# Reading a nanobody interface with RsfS

The starting design is a nanobody that sets all three of its binding loops (CDRs) against the bacterial ribosomal silencing factor RsfS.

Target sequence: MTSREKALAIARAAEAKKAADVVILDMEGLTLIADYFVICHGQNPIHVRAIADGVEEDLAEQGQMPSHREGYDAARWVLLDFDDVVLHVFLAAEREYYALERLWGDARRLELESLPGS

Starting nanobody, numbered sequentially along the chain: EVQLVESGGGLVQPGGSLTLSCAASGFSLVRNGMAWYRQAPGKKRELVAGITVFGITNYMDSVKGRFTISRDNAKNSVYLQMNSLRAEDTAVYYCATDKASFLGLVDNEDDYDLWGQGTLVTVSS

In silico complex, binder last:
């Protein structure tokens, strides 16, 4: 599975759990952390955890396990580290406050044509 | 040897500026969140500024707009630019990191497992 294919699979899994405003940033050449970030938000902490759980379960069925998870209990900013792809699941307020997408505004976005509108 | 070394402290007049540096050795800062803390005599240690692995920053209210945290991964260092300094900014300044955490500076400070020895900043006329 390429990094691009993994990023798309993660985004689709988040979408299946009704994650809002799913965005994929192409981080290649911008950072050493990962090749892609997938960014989305949930409506409340229960929804944020459900998105993270759903992505983890769906990717596990494809043989992909996160090497690292943070922020799950507080569910304000949950991170799943799939090595070359990092998933960020925020509460809506935290997404706006931290503005990770603005910080990395130079990153290209992958198209999510198969996803519903935000 | 894994360590953090602060530098750049000193005596400065009110309204002045100072740049603190924190150099890491024995490990790379790329996958580490970093923070500056300070402790004035007789006071508890307080978070001044933090920067995550992803470059997101946060500041205590009294320093917002005056202090800027930044990182330079090529020099394996973190900086605190302090402008418009006030007498109440007088303290020993420490840098700290959690080597295992990407989000540690965003959520909670409790488990910083590596600290520098500190650098004294004195703001006095």
């Amino acid at each position: 599975m390429t990094s691009r294919e993994k990023a798309l699979a993660i985004a689709r899994a988040a979408e299946a759990k009704k994650a809002a405003d799913v965005v994929i940033l192409d981080m290649e050449g911008l950072t050493l952390i990962a090749d892609y970030f997938v960014i989305c938000h949930g409506q409340n902490p229960i929804h944020v955890r459900a998105i993270a759980d759903g992505v983890e379960e769906d990717l596990a069925e494809q043989g992909q396990m996160p090497s690292h998870r943070e922020g799950y209990d507080a569910a304000r900013w949950v991170l799943l580290d799939f090595d070359d792809v990092v998933l960020h699941v925020f509460l809506a307020a935290e997404r706006e406050y931290y503005a990770l997408e603005r910080l990395w505004g130079d990153a290209r976005r992958l198209e999510l044509e198969s996803l519903p509108g935000s | 040897e894994v360590q953090l070394v602060e530098s750049g402290g000193g005596l400065v007049q009110p309204g002045g500026s100072l740049t603190l540096s924190c150099a890491a050795s024995g490990f790379s800062l790329v996958r580490n969140g970093m923070a500056w803390y300070r402790q004035a005599p007789g006071k508890k240690r307080e978070l001044v500024a933090g920067i995550t692995v992803f470059g997101i920053t946060n500041y205590m209210d009294s320093v917002k707009g005056r202090f800027t945290i930044s990182r330079d991964n090529a020099k394996n260092s973190v900086y605190l630019q302090m402008n418009s300094l006030r007498a109440e900014d007088t303290a020993v300044y420490y840098c700290a990191t959690d080597k295992a955490s990407f989000l540690g500076l965003v959520d909670n400070e409790d488990d910083y497992d590596l600290w520098g020895q500190g650098t004294l900043v004195t703001v006095s006329s």

In CDR1, V30 rests on target L32, while R31 forms a salt bridge with target D81 and a hydrogen bond to the backbone of target I33. In CDR2, V53, F54 and I56 cover a largely hydrophobic surface that includes target I33, W77 and Y98. In CDR3, S101, F102 and L103 lie against the target's strands, each hydrogen-bonding to target E70.

All structures and outcomes here are computed predictions, not laboratory measurements. Each variant is compared with its parent, the best design so far.

## Variant 1: G55R

Is G55R bad news for predicted binding?

Result: No, neither good nor bad. G55 in CDR2 only grazes target L103, whereas arginine reaches target W104. The added contact brings no clear benefit, so the parent stays.

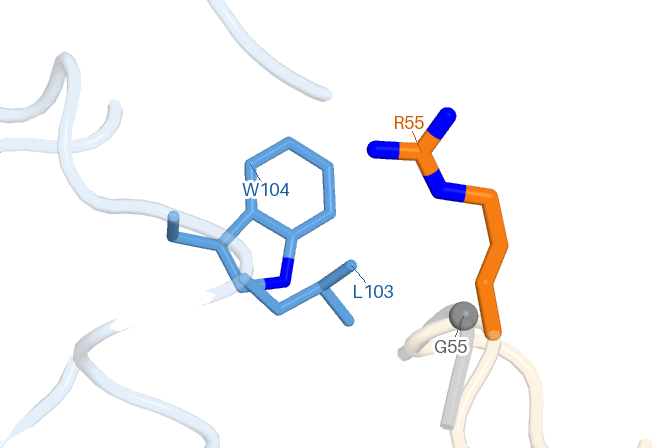
G55R beside target L103 and W104, with the old side chain gray, the new one orange and target residues blue. Each close-up shows one of several predicted models, with close polar atoms joined by dashes; the text goes by what most predictions agree on, which may be fewer bonds.

## Variant 2: F102Y

How is predicted binding affected by F102Y?

Result: Positively, by a wide margin. Like phenylalanine, tyrosine at this CDR3 position lies against target H68 and L79 and bonds through its backbone to target E70. It also touches target D81 and hydrogen-bonds to it. The gain probably comes from a hydroxyl reaching the carboxylate while the ring keeps its contacts. F102Y is carried forward.

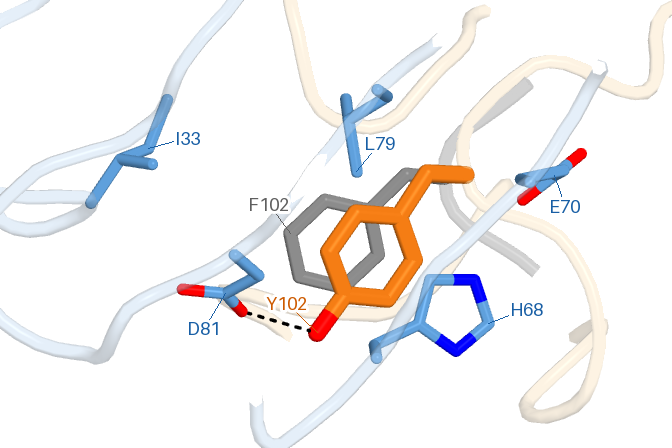
F102Y among target I33, H68, E70, L79 and D81.

## Variant 3: R31W

Does R31W weaken the modelled interaction?

Result: Yes, it weakens it. In the parent, R31 of CDR1 pairs with target D81 and hydrogen-bonds to the backbone of target I33 and D83. Tryptophan merely leans on I33, and binder V30 loses its own contact with that residue. New contacts from binder T52, N58 and L105 apparently cannot replace the charged, polar network. R31 stays.

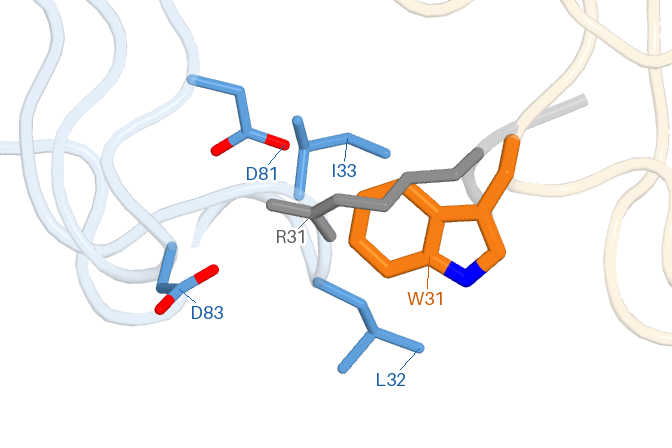
R31W near target L32, I33, D81 and D83.

## Variant 4: A100G

Would A100G be a step backward for predicted binding?

Result: No, a step forward. Either residue at this CDR3 position only brushes target H68 and E70. Elsewhere, binder I56 gains contact with target L103 and binder L105 with target Y98, while binder V30 leaves target I33. Glycine may let the loop settle differently, but its own contacts do not explain the gain. A100G is carried forward.

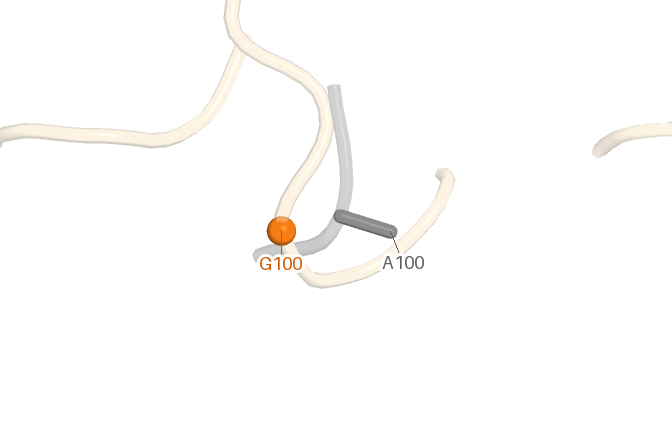
A100G, with no target residue near enough to draw.

## Variant 5: G55R

What is the predicted binding outcome of G55R on the updated parent?

Result: No meaningful shift. Arginine again meets target W104, and this time neighbouring binder I56 loses touch with target L103. The change is not kept.

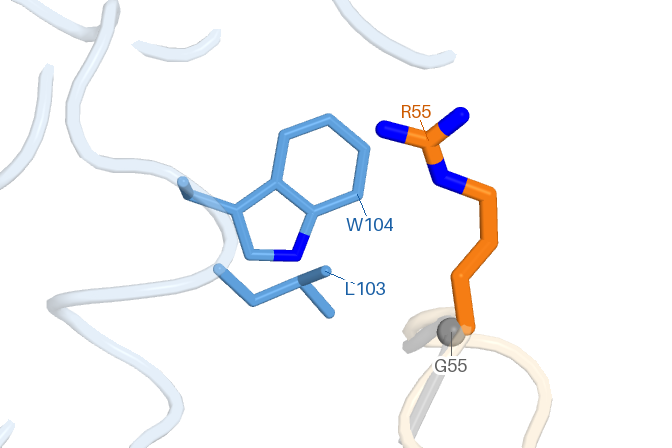
G55R with target L103 and W104.

## Variant 6: F54I

Is F54I bad news for predicted binding?

Result: Yes, very bad news. F54 in CDR2 occupies a pocket lined by target I33, F37, W77, L79, V86 and H88. Isoleucine keeps W77, H88 and the backbone hydrogen bond to target W104, and adds target L100, but loses the rest of the lining. Binder I56 and L105 also shed contacts. A smaller, branched side chain probably cannot fill the ring's space. F54 stays.

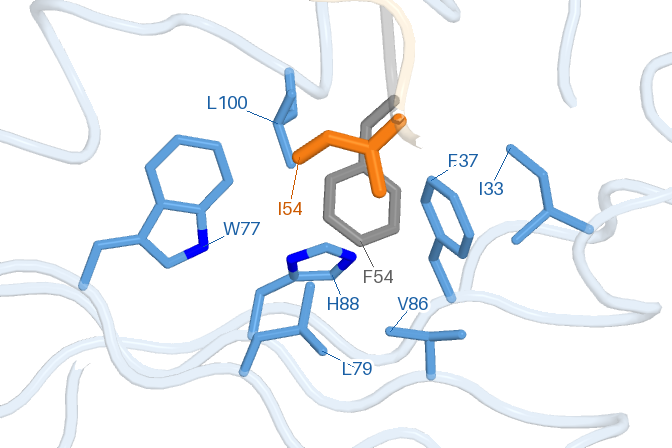
F54I among target I33, F37, W77, L79, V86, H88 and L100.

## Variant 7: F54Q

How is predicted binding affected by F54Q?

Result: Negatively, and severely. The binder can no longer be placed reliably, so there are no new contacts to read. A likely cause is the cost of putting a polar amide into a mostly hydrophobic pocket. The parent stays.

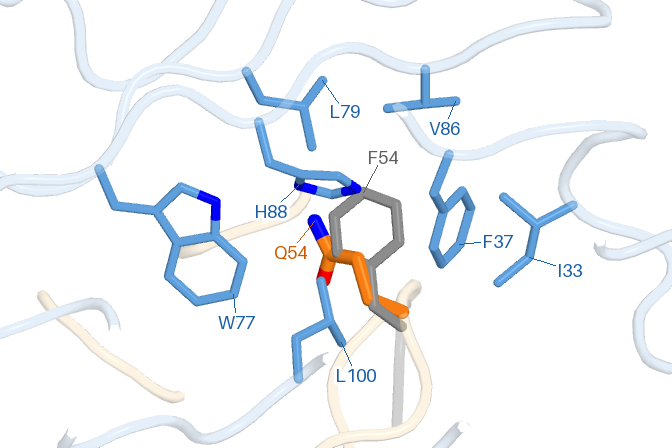
F54Q with target residues including F37, W77, V86 and H88.

## Variant 8: T52N

Does T52N weaken the modelled interaction?

Result: No, it is predicted to tighten. T52 in CDR2 sits against target W77, which asparagine hardly reaches. Binder V30 regains target I33, while binder L105 leaves target Y98. These exchanges do not clearly explain the improvement. T52N is carried forward.

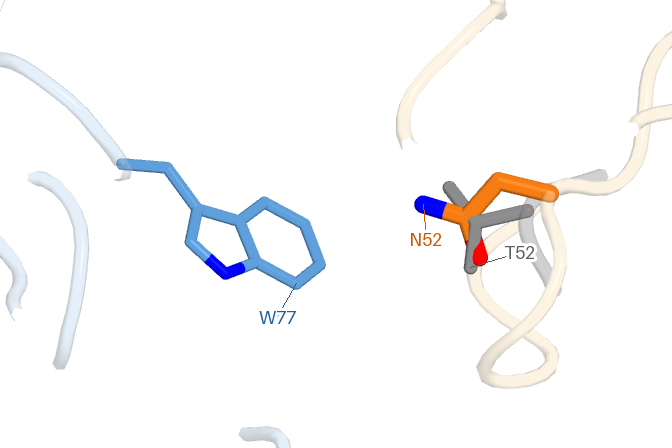
T52N beside target W77.

## Variant 9: F54V

Would F54V be a step backward for this binder?

Result: Yes, predicted binding worsens. Valine touches target F37, W77 and L100 and keeps the backbone bond to target W104, but gives up target I33, L79, V86 and H88. Binder V53 also loses I33. Hydrophobic character alone seems insufficient without the ring's size and shape. F54 stays.

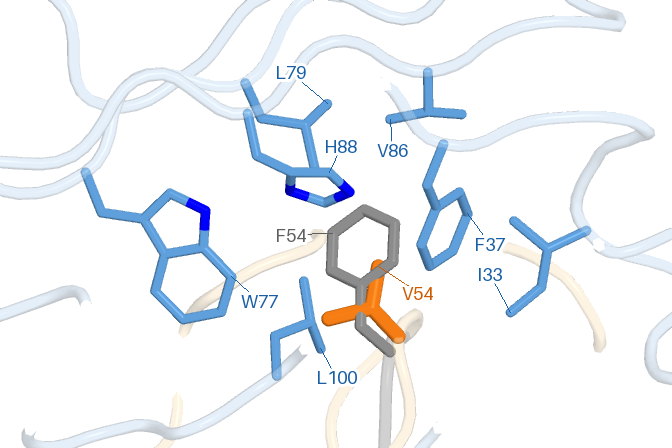
F54V among target residues including I33, F37, W77 and L100.

## Variant 10: G55R

What is the predicted binding outcome of G55R with binder N52 in place?

Result: No meaningful shift. Arginine once more trades glycine's faint contact with target L103 for a place against target W104. The parent stays.

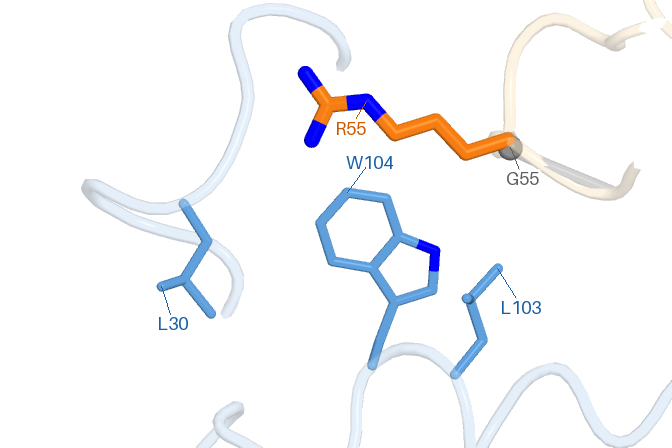
G55R near target L30, L103 and W104.

## Variant 11: G104K

Is G104K bad news for predicted binding?

Result: No, neither good nor bad. Glycine and lysine at this CDR3 position both only skim target E70. No salt bridge forms despite the opposite charges, which may be why lysine adds nothing. The change is not kept.

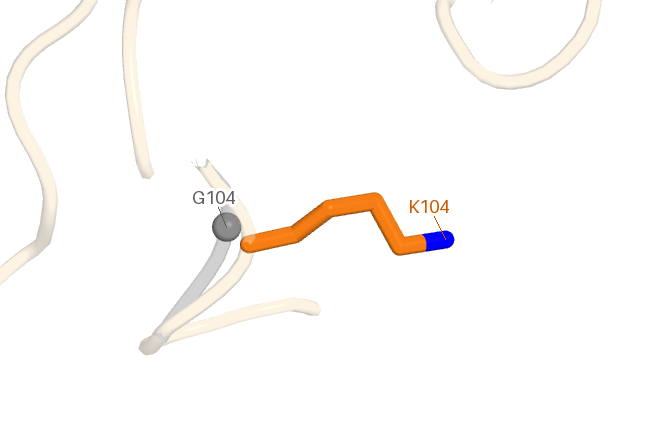
G104K, with no target residue close enough to show.

## Variant 12: G55L

How is predicted binding affected by G55L?

Result: It isn't, really. Leucine lies against target W104, as arginine does. Binder V30 loses target I33, and binder R31 loses its bond to the backbone of target D83. Since charged and hydrophobic replacements fare alike, binder position 55 appears tolerant. The parent stays.

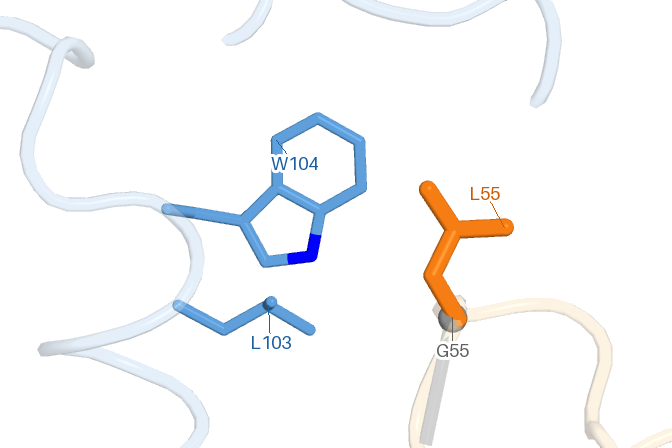
G55L beside target L103 and W104.

## Variant 13: F54Y

Does F54Y weaken the modelled interaction?

Result: Yes, greatly. Tyrosine hydrogen-bonds to target H88 and touches target L100, but loses target L79 and V86 and the backbone bond to target W104. Binder V30 and I56 also lose contacts, and those of binder R31 shift. The pocket probably cannot admit the hydroxyl without displacing the ring, so the swap that helps at binder position 102 hurts here. F54 stays.

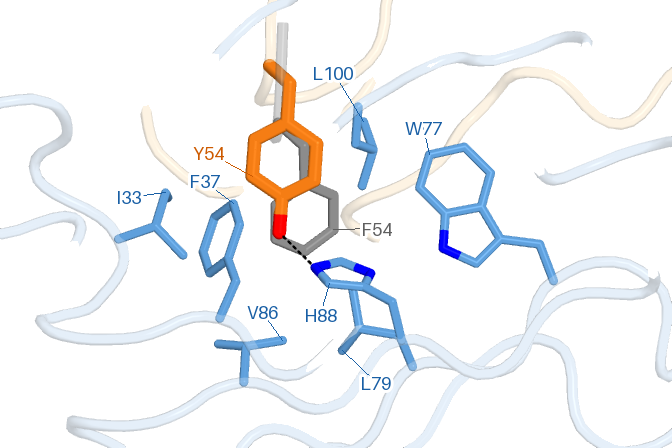
F54Y among target residues including W77, L79, V86 and H88.

## Variant 14: G100N

Would G100N be a step backward for predicted binding?

Result: No, more like standing still. Asparagine, like glycine, remains at the fringe of target H68 and E70, and its amide finds no partner on the target. The parent stays.

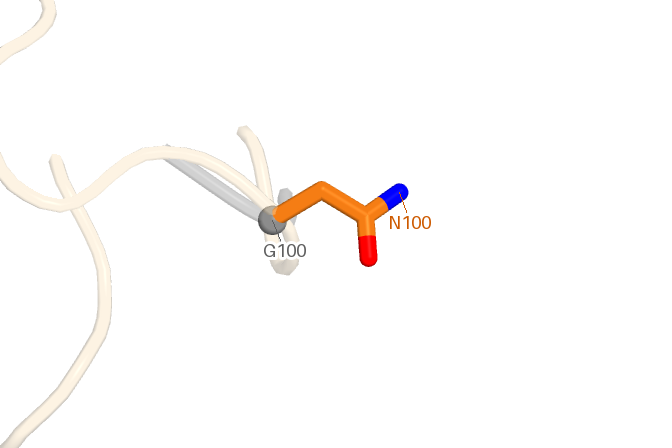
G100N, with no target residue within drawing range.

## Variant 15: G100A

What is the predicted binding outcome of G100A?

Result: No meaningful shift. Restoring alanine leaves the same marginal contact with target H68 and E70. The earlier benefit of glycine may therefore be modest, or depend on the background, which now includes binder N52. G100 stays.

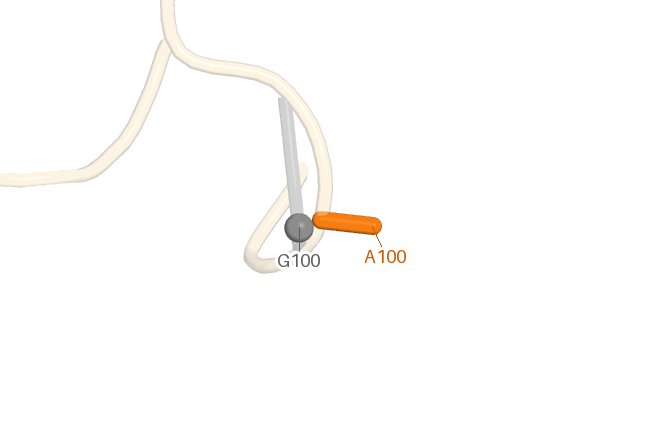
G100A, with no target residue near enough to appear.

## Variant 16: L103F

Is L103F in the binder's CDR3 bad news for predicted binding?

Result: Yes, it's bad news. Phenylalanine retains leucine's contacts with target E70, W77 and L79, but the backbone hydrogen bond to E70 disappears. The bulkier ring may push the loop out of bonding position. Binder L103 stays.

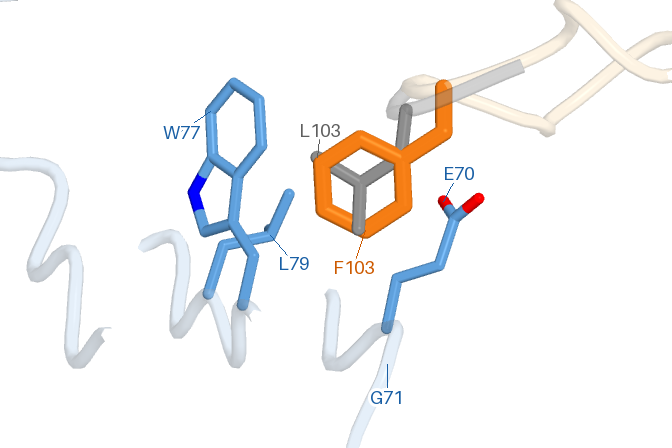
Binder L103F against target E70, G71, W77 and L79.

## The best design and what RsfS wants

The best design combines T52N, A100G and F102Y. It is predicted to bind far better than the start, and its interface is modelled with confidence.

Final sequence: EVQLVESGGGLVQPGGSLTLSCAASGFSLVRNGMAWYRQAPGKKRELVAGINVFGITNYMDSVKGRFTISRDNAKNSVYLQMNSLRAEDTAVYYCATDKGSYLGLVDNEDDYDLWGQGTLVTVSS

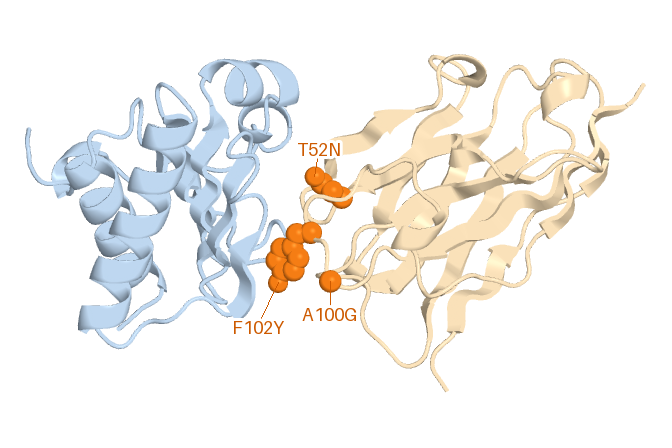
The whole final complex, with the target pale blue, the binder pale orange and side chains that differ from the start as orange spheres.

The predictions favor phenylalanine at binder position 54, filling the pocket around target F37, W77 and V86, with hydrophobic V53 and I56 of the binder alongside. At target D81, they favor a positive charge from binder R31 and a hydroxyl from binder Y102. Target E70 takes hydrogen bonds from binder S101 and the backbone of binder Y102 and L103, with leucine preferred to phenylalanine at 103.

Binder N52 is favored over threonine for unclear reasons, and the case for binder G100 is less certain. Binder positions 55 and 104 accept the replacements tried without benefit. The predictions argue against smaller, polar or hydroxyl-bearing side chains at 54, and against added bulk that sacrifices polar bonds at 31 or 103.